The target is a probable inactive acireductone dioxygenase from Chromadorea: MVQIWQMEAYPCGDPRLPHHLFPPKMINPDELAKRTGTLYWKLDVSDQIGLSKRLTLLKKERSFKREDVFTLDAETTANFQDKIEELFEESCIAEDQARMIIDGCAYYDVEDKDGNWVRILCENGDLILIPAHTNFRFTTTPKNFVKMRRFFKDTENNTD

The starting design is a 91-residue minibinder: MARRRLTPAEAAIADVYVDRFREFLDREVGGRFEELKRLYIEGFRLYLKRKFLRARREGRSLTEEELEAFLRDFREHFLRRVAREEAARRQ

Here is the predicted structure of the unmutated complex.
Amino acid sequence: MVQIWQMEAYPCGDPRLPHHLFPPKMINPDELAKRTGTLYWKLDVSDQIGLSKRLTLLKKERSFKREDVFTLDAETTANFQDKIEELFEESCIAEDQARMIIDGCAYYDVEDKDGNWVRILCENGDLILIPAHTNFRFTTTPKNFVKMRRFFKDTENNTD
Amino acid sequence: MARRRLTPAEAAIADVYVDRFREFLDREVGGRFEELKRLYIEGFRLYLKRKFLRARREGRSLTEEELEAFLRDFREHFLRRVAREEAARRQ
């Protein structure tokens, strides 16, 4: 089961730590969708045919026209610390976007209607769709490694 | 690419609020908890930067009332963390 939790309001220190409330408040994908509009699926990356079919449907349903492969790795990425700080800045994009983790793990944080932040631990096979006009931010876990496919509706003004 | 940096005016305001936060931390715990103070000072500075950048994206400025609330909330957050650290040491 995917791990999703409400974050503490002021995550001081390293963003790559869990920063859950005290005590932790875990939520499920239905609550995630209700609070933030963010959708979640677990895909089997070892089933190449099933994965391809599901992603083809997603691209068609959401009009995703472009994709890339994004890798962030403390061992190979130049200026890794600067990049993770930059990616943790709060962002808002005018189009739906989707991310699928294919190796490693990362946190996606999304802001709900009340200004609270929800943290999603995204791991291999996790696919999320963040709706347009949703504030979000990104970081790794202490493992400092993630590889993901990113899906975009439109022109290149939505690069991370 | 300067969109990732505070303007001089924003930076000056941030510095004032970070200094006030540092003074509070020093007053509350003196020379104790030095590593935790450093984490919170840097955390507050980064938080303010992110909030200024977001406000700019939204076509607005942070109000004094917002900045005062952020400072108040960080003070409270630090005090709760110190209390938790002290309780854990008594275990």
């Amino acid at each position: 089961m995917v791990q999703i939790w409400q974050m503490e309001a002021y995550p001081c220190g390293d963003p790559r730590l869990p920063h859950h409330l005290f005590p932790p408040k875990m939520i499920n994908p239905d609550e995630l969708a209700k609070r933030t509009g963010t959708l979640y699926w677990k895909l089997d990356v070892s089933d190449q045919i099933g994965l391809s079919k599901r992603l083809t449907l997603l691209k068609k349903e959401r009009s995703f026209k472009r994709e890339d492969v994004f890798t962030l790795d403390a061992e190979t990425t130049a200026n890794f610390q600067d990049k993770i700080e930059e990616l943790f800045e709060e962002s808002c994009i005018a189009e739906d976007q989707a991310r699928m983790i294919i190796d490693g793990c990362a946190y996606y944080d999304v802001e709900d209607k009340d200004g609270n932040w929800v943290r999603i631990l995204c791991e291999n096979g996790d696919l999320i769709l963040i709706p347009a006009h949703t504030n979000f931010r990104f970081t790794t876990t202490p493992k400092n490694f993630v590889k993901m496919r990113r899906f975009f509706k439109d022109t290149e003004n939505n690069t991370d | 690419m300067a969109r990732r940096r505070l303007t001089p005016a924003e930076a000056a305001i941030a510095d004032v609020y970070v200094d006030r936060f540092r003074e509070f931390l020093d007053r509350e715990v003196g020379g104790r908890f030095e590593e935790l103070k450093r984490l919170y000072i840097e955390g507050f500075r980064l938080y303010l930067k992110r909030k200024f950048l977001r406000a700019r994206r939204e076509g607005r400025s942070l109000t004094e009332e917002e900045l005062e609330a952020f400072l108040r909330d960080f003070r409270e957050h630090f005090l709760r963390r110190v209390a938790r650290e002290e309780a854990a040491r008594r275990q």

The site on the target combines a loop bearing Tyr10, Pro11 and Cys12 with an acidic stretch in which Glu86, Glu89 and Glu90 surround Phe88. Glu111 and Asn135 lie nearby. The starting binder meets this surface mainly with its second and third helices, placing aromatic residues against the loop and basic residues against the glutamates.

All structures and all shifts in binding described here are computational predictions, untested by experiment. Each variant is built on the best design so far, called the reference, and compared with it.

Variant 1 changes arginine 57 to histidine and phenylalanine 74 to valine, and ranks far lower. In the reference, Arg57 on helix 2 hydrogen-bonds to target Asn135, while Phe74 on helix 3 rests against target Tyr10 and Cys12. The variant has no reliable bound model. Both replacements are shorter and may fall short of their partners, but their effects cannot be separated.

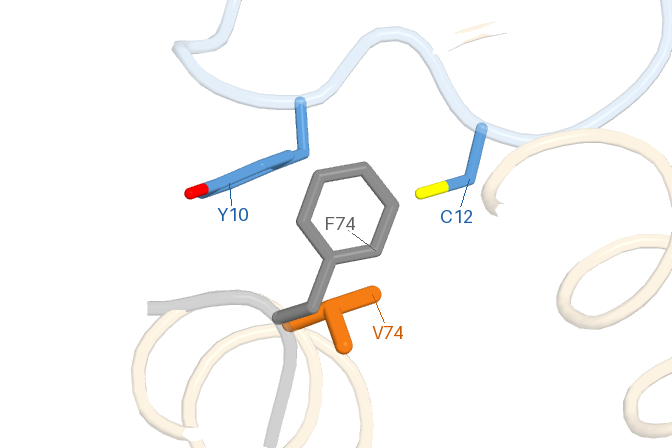
Phenylalanine 74 to valine beside target Tyr10 and Cys12, with the old side chain gray, the new one orange and target residues blue. Only one of the repeated predictions is pictured each time, with dashes for its possible hydrogen bonds; the text goes by what most predictions agree on, which may be fewer bonds.

Variant 2, with arginine 54 to glutamate and arginine 84 to methionine, is predicted to be severely damaging. Arg54 on helix 2 forms salt bridges with target Glu90 and Glu111, and Arg84 on helix 3 lies against target Phe22. No dependable pose remains. Repulsion between Glu54 and the two target carboxylates is plausible, although Met84 may contribute.

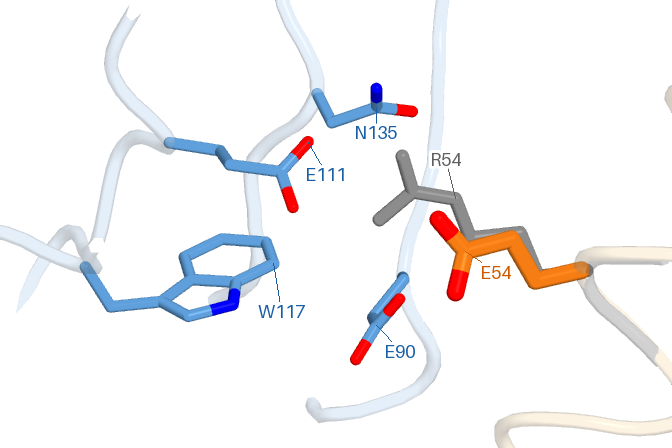
Arginine 54 to glutamate, overlaid on the reference pose near target Glu90 and Glu111.

Variant 3 pairs arginine 54 to glutamate with arginine 57 to glutamate and also ranks far lower. The binder gives up the side chains that reach target Glu90, Glu111 and Asn135, and its placement becomes uncertain. Two charge reversals facing an acidic surface are a likely cause.

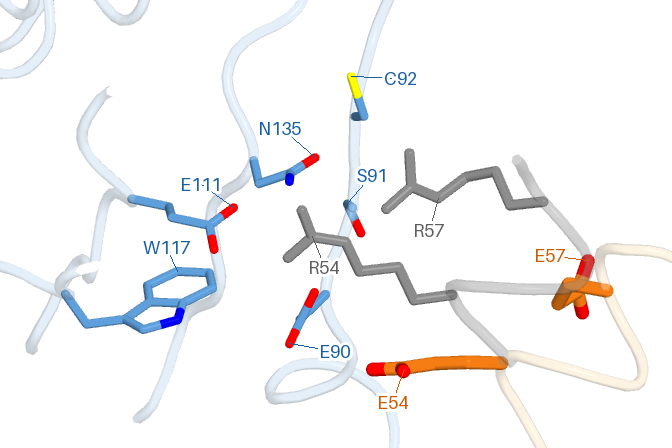
Arginines 54 and 57 to glutamate, near target Glu90, Glu111 and Asn135.

In variant 4, phenylalanine 74 to lysine alone is predicted to be highly damaging. A flexible, charged chain replaces the ring that touches target Tyr10 and Cys12, and no convincing complex forms in the model. This part of the interface appears to need a nonpolar partner.

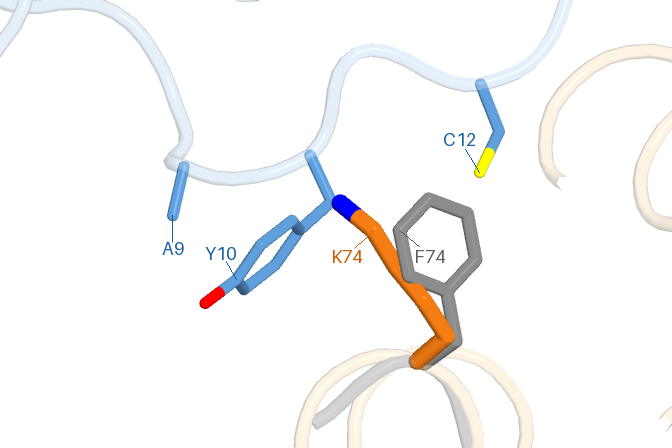
Phenylalanine 74 to lysine, overlaid on the reference pose near target Tyr10 and Cys12.

Variant 5 changes arginine 54 to lysine and ranks far below the reference. Although the positive charge is preserved, the binder cannot be placed with confidence. Arginine's longer reach and broad guanidinium group may let it engage target Glu90 and Glu111 together in a way that lysine's single amine cannot.

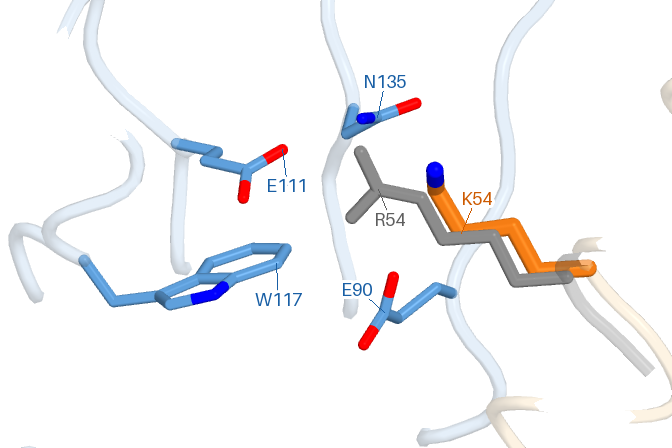
Arginine 54 to lysine, near target Glu90 and Glu111.

Lysine 51 to glutamine, in variant 6, ranks lower. Lys51 on helix 2 forms a salt bridge with target Glu90, whereas the neutral Gln51 makes no lasting contact. Binder Arg54 also stops packing against Glu90. A new salt bridge from binder Lys49 to target Glu89 apparently does not make up for these losses.

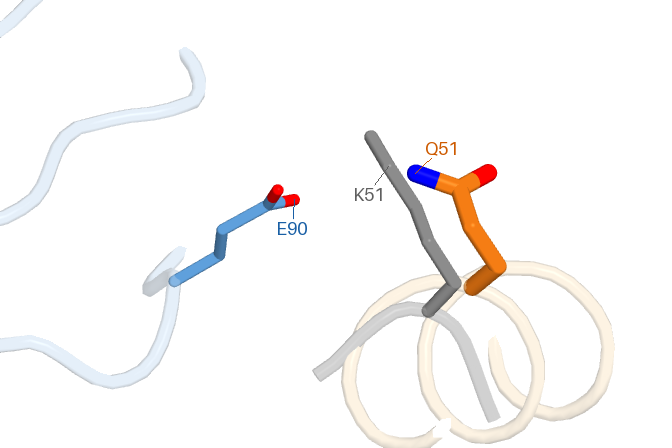
Lysine 51 to glutamine, near target Glu90.

Variant 7 combines arginine 54 to alanine with arginine 57 to glutamate and is predicted to be strongly damaging. Alanine cannot bridge target Glu90 and Glu111, and Glu57 brings a negative charge to the position that contacts Asn135. As in variant 3, the pose is unresolved, so avoiding an acid at position 54 is not enough to rescue this pair.

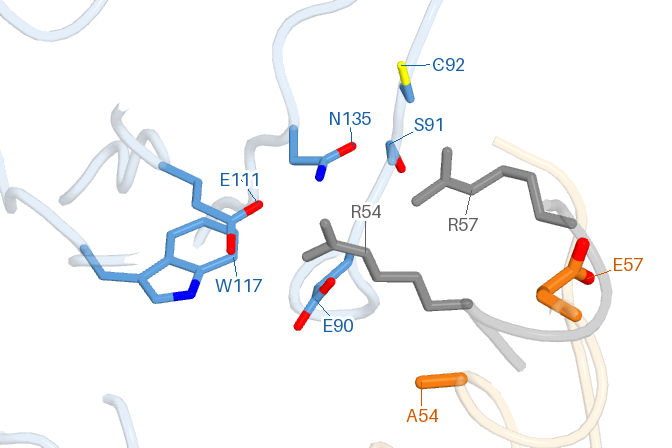
Arginine 54 to alanine and arginine 57 to glutamate, near target Glu90, Glu111 and Asn135.

Variant 8, carrying leucine 53 to glutamate and arginine 54 to tyrosine, ranks far lower. Leu53 on helix 2 lies against target Glu89, where a carboxylate would probably be repelled, and tyrosine lacks the charge for the salt bridges of Arg54. The model gives no trustworthy pose, and either change could be responsible.

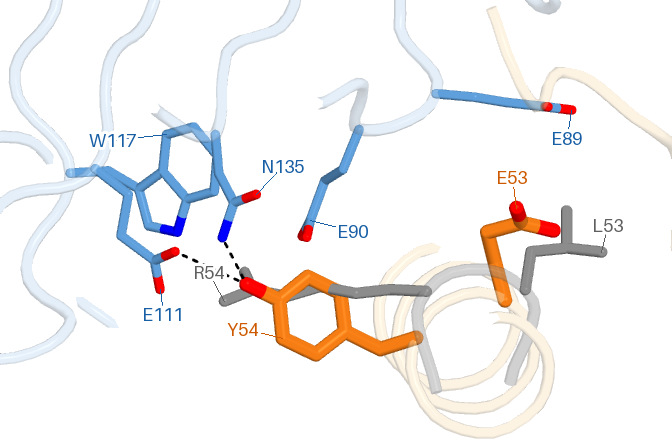
Leucine 53 to glutamate and arginine 54 to tyrosine, near target Glu89, Glu90 and Glu111.

Variant 9 changes tyrosine 47 to phenylalanine and ranks far higher. On helix 2, Tyr47 touches target Tyr10, whereas Phe47 reaches both Tyr10 and Pro11. Removing the hydroxyl may let the ring settle against this loop without burying a polar group.

Other contacts shift as well. Binder Arg50 gains a hydrogen bond to the backbone of target Phe88 and packs against Glu90, though it also approaches the like-charged Arg137. Binder Lys51 loses its salt bridge to Glu90, which suggests that this bridge is dispensable here, and packing is lost between Arg54 and Glu90 and between binder Asp73 and Tyr10. The variant becomes the reference.

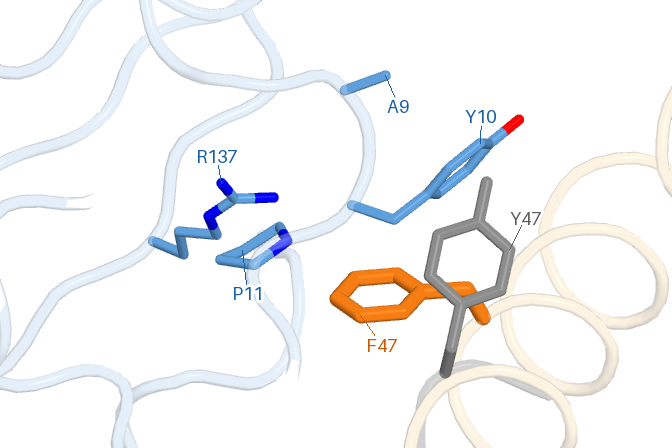
Tyrosine 47 to phenylalanine, near target Tyr10 and Pro11.

In variant 10, leucine 46 to arginine is predicted to be tolerated, with about the same rank. Leu46 on helix 2 has no persistent target contact, and Arg46 only grazes Pro11, Gly13, Pro15 and Phe88. Binder Arg50 gains a salt bridge to target Glu89 without evident benefit. The change is not kept.

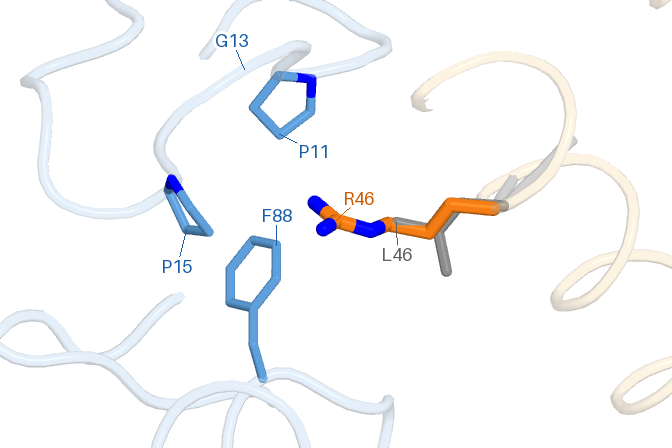
Leucine 46 to arginine, near target Pro11, Gly13, Pro15 and Phe88.

Variant 11 changes arginine 50 to phenylalanine and phenylalanine 74 to leucine, and ranks far lower. Phe50 lies against target Glu85, Phe88 and Glu89 but cannot make the arginine's hydrogen bond. Leu74 keeps Tyr10 and loses Cys12. Binder Phe47 also loses Pro11, and His77 loses its bond to the Tyr10 backbone, while gaining one to Glu8. A looser fit on the loop may explain the drop, but neither change is isolated.

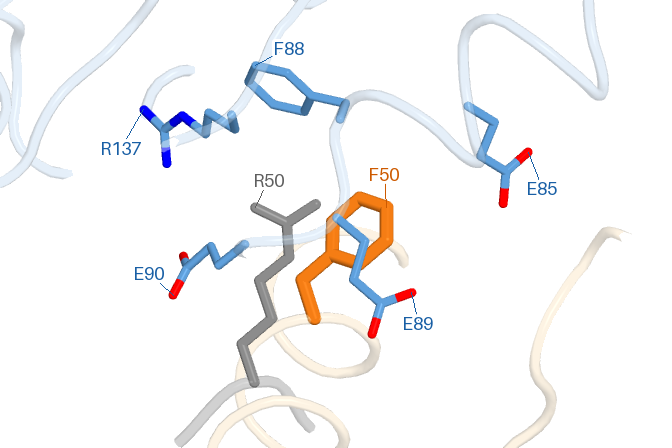
Arginine 50 to phenylalanine, near target Glu85, Phe88, Glu89 and Arg137.

Leucine 39 to glutamate leaves variant 12 level with the reference. Leu39 on helix 2 skims target Cys12 and Gly13, and Glu39 contacts them more fully, while binder His77 loses packing with target Glu8. An acid seems acceptable at this margin of the interface, but it is not carried forward.

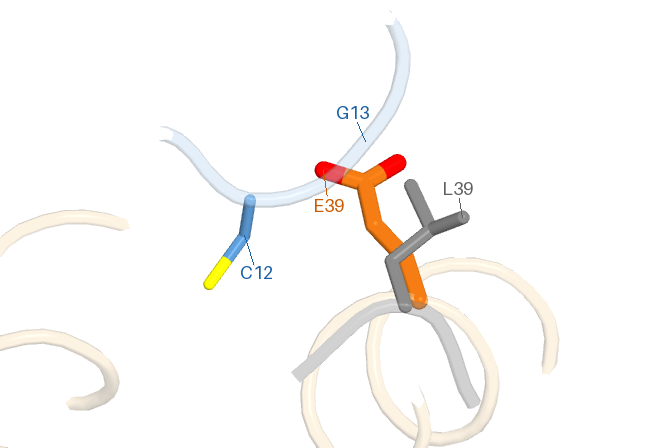
Leucine 39 to glutamate, near target Cys12 and Gly13.

Variant 13, with arginine 54 to leucine and aspartate 73 to serine, is predicted to be very damaging. Asp73 on helix 3 has only marginal contact with target Tyr10, whereas Arg54 holds the salt bridges to Glu90 and Glu111. The binder has no well-defined pose, and the missing arginine is the likelier cause.

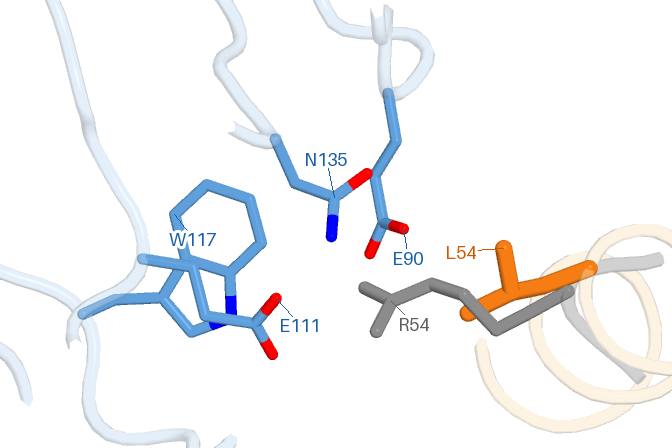
Arginine 54 to leucine, overlaid on the reference pose near target Glu90 and Glu111.

Variant 14 combines tyrosine 40 to isoleucine with arginine 54 to leucine and ranks far lower. Ile40 on helix 2 retains the tyrosine's contact with target Cys12. Leu54 touches Glu90, but both salt bridges disappear, as do the contacts of binder Arg50 with Glu90 and the Phe88 backbone. Binder Asp73 gains packing and a hydrogen bond with Tyr10. Nonpolar contact at position 54 appears a poor substitute for charge pairing, though Ile40 may share the blame.

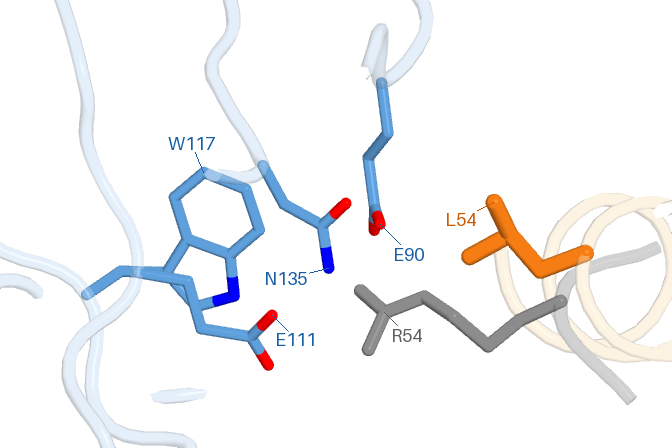
Arginine 54 to leucine, near target Glu90 and Glu111.

Variant 15 changes lysine 51 to arginine, which is predicted to be tolerated. Lys51 now only brushes target Tyr10, whereas Arg51 hydrogen-bonds to it, and binder Asp73 packs against the same ring. The added contacts leave the rank essentially unchanged, so the reference stands.

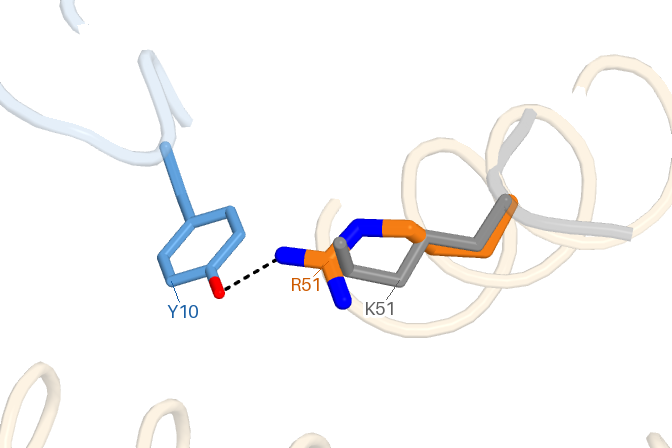
Lysine 51 to arginine, near target Tyr10.

Variant 16 pairs tyrosine 40 to tryptophan with arginine 50 to phenylalanine and is predicted to be advantageous. Trp40 keeps the contact with target Cys12. Phe50 spreads across Phe88, Glu89 and Glu90, giving up the backbone hydrogen bond but removing a positive charge near target Arg137. Binder Leu46 and Phe47 now also meet Phe88, and the backbone of binder Arg4 bonds to Glu89, while His77 loses packing with Glu8 and its bond to the Tyr10 backbone.

The nonpolar cluster around Phe88 may account for the gain, although neither change is tested alone. Because Phe50 also occurs in variant 11, the drop there more plausibly reflects Leu74, unless Trp40 compensates here. Both changes enter the reference.

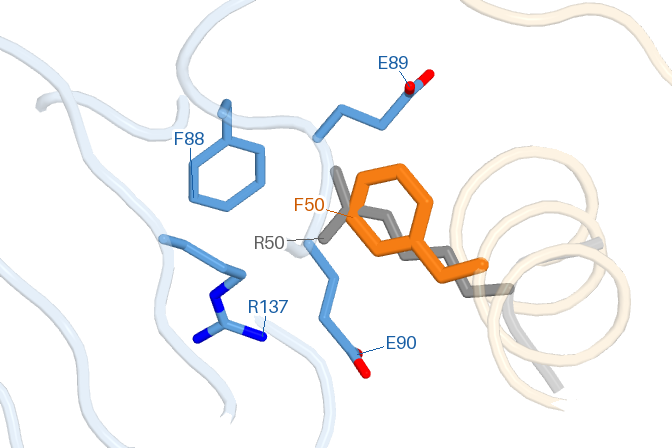
Arginine 50 to phenylalanine, near target Phe88, Glu89, Glu90 and Arg137.

In variant 17, glutamate 76 to arginine makes no appreciable difference to the rank. Neither side chain at this helix 3 position makes sustained contact with the target, which probably explains why a charge reversal is tolerated. It is not adopted.

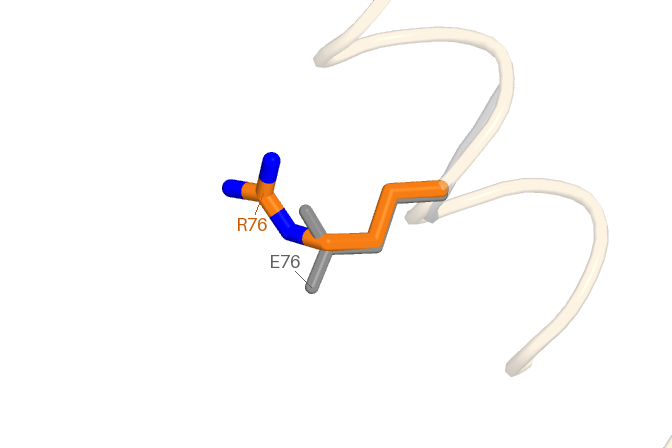
Glutamate 76 to arginine, with no target residue close enough to be drawn.

The best design is variant 16, which carries Trp40, Phe47 and Phe50, ranks far above the start and has a confidently predicted interface: MARRRLTPAEAAIADVYVDRFREFLDREVGGRFEELKRLWIEGFRLFLKFKFLRARREGRSLTEEELEAFLRDFREHFLRRVAREEAARRQ

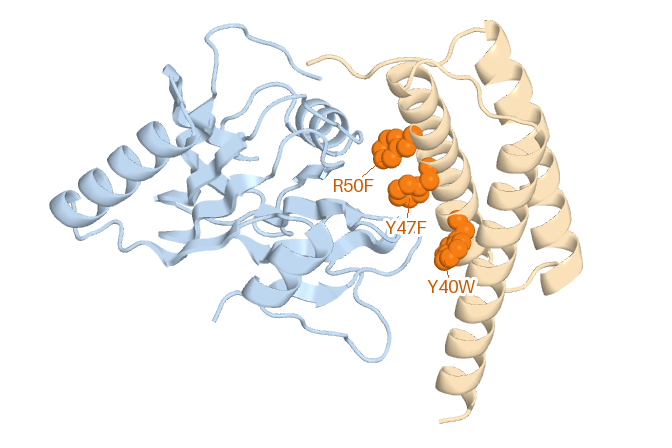
The final complex, with the target pale blue, the binder pale orange and the side chains that differ from the start as orange spheres.

Against this target, the predictions favor aromatic packing next to precisely placed positive charge. On the Tyr10 to Cys12 loop, they prefer phenylalanine to tyrosine at binder position 47 and favor keeping Phe74. Trp40 and Phe50 are favored as a pair, the first on target Cys12 and the second joining Leu46 and Phe47 around target Phe88.

On the acidic side, the predictions favor arginine at binder position 54, bridging target Glu90 and Glu111, where even lysine does not substitute. Arg57 pairs with Glu90 and bonds to Asn135, although it is never varied alone. Binder Arg3, Arg4 and Lys49 supply further modelled salt bridges to target Asp82, Glu85 and Glu89. Positions 39, 46 and 76 accept the charged residues tried, and position 51 accepts arginine. The predictions argue against replacing Arg54, putting a smaller or charged side chain at position 74, and facing the target's glutamates with acids at positions 53, 54 or 57, though these acids are tested only in combination.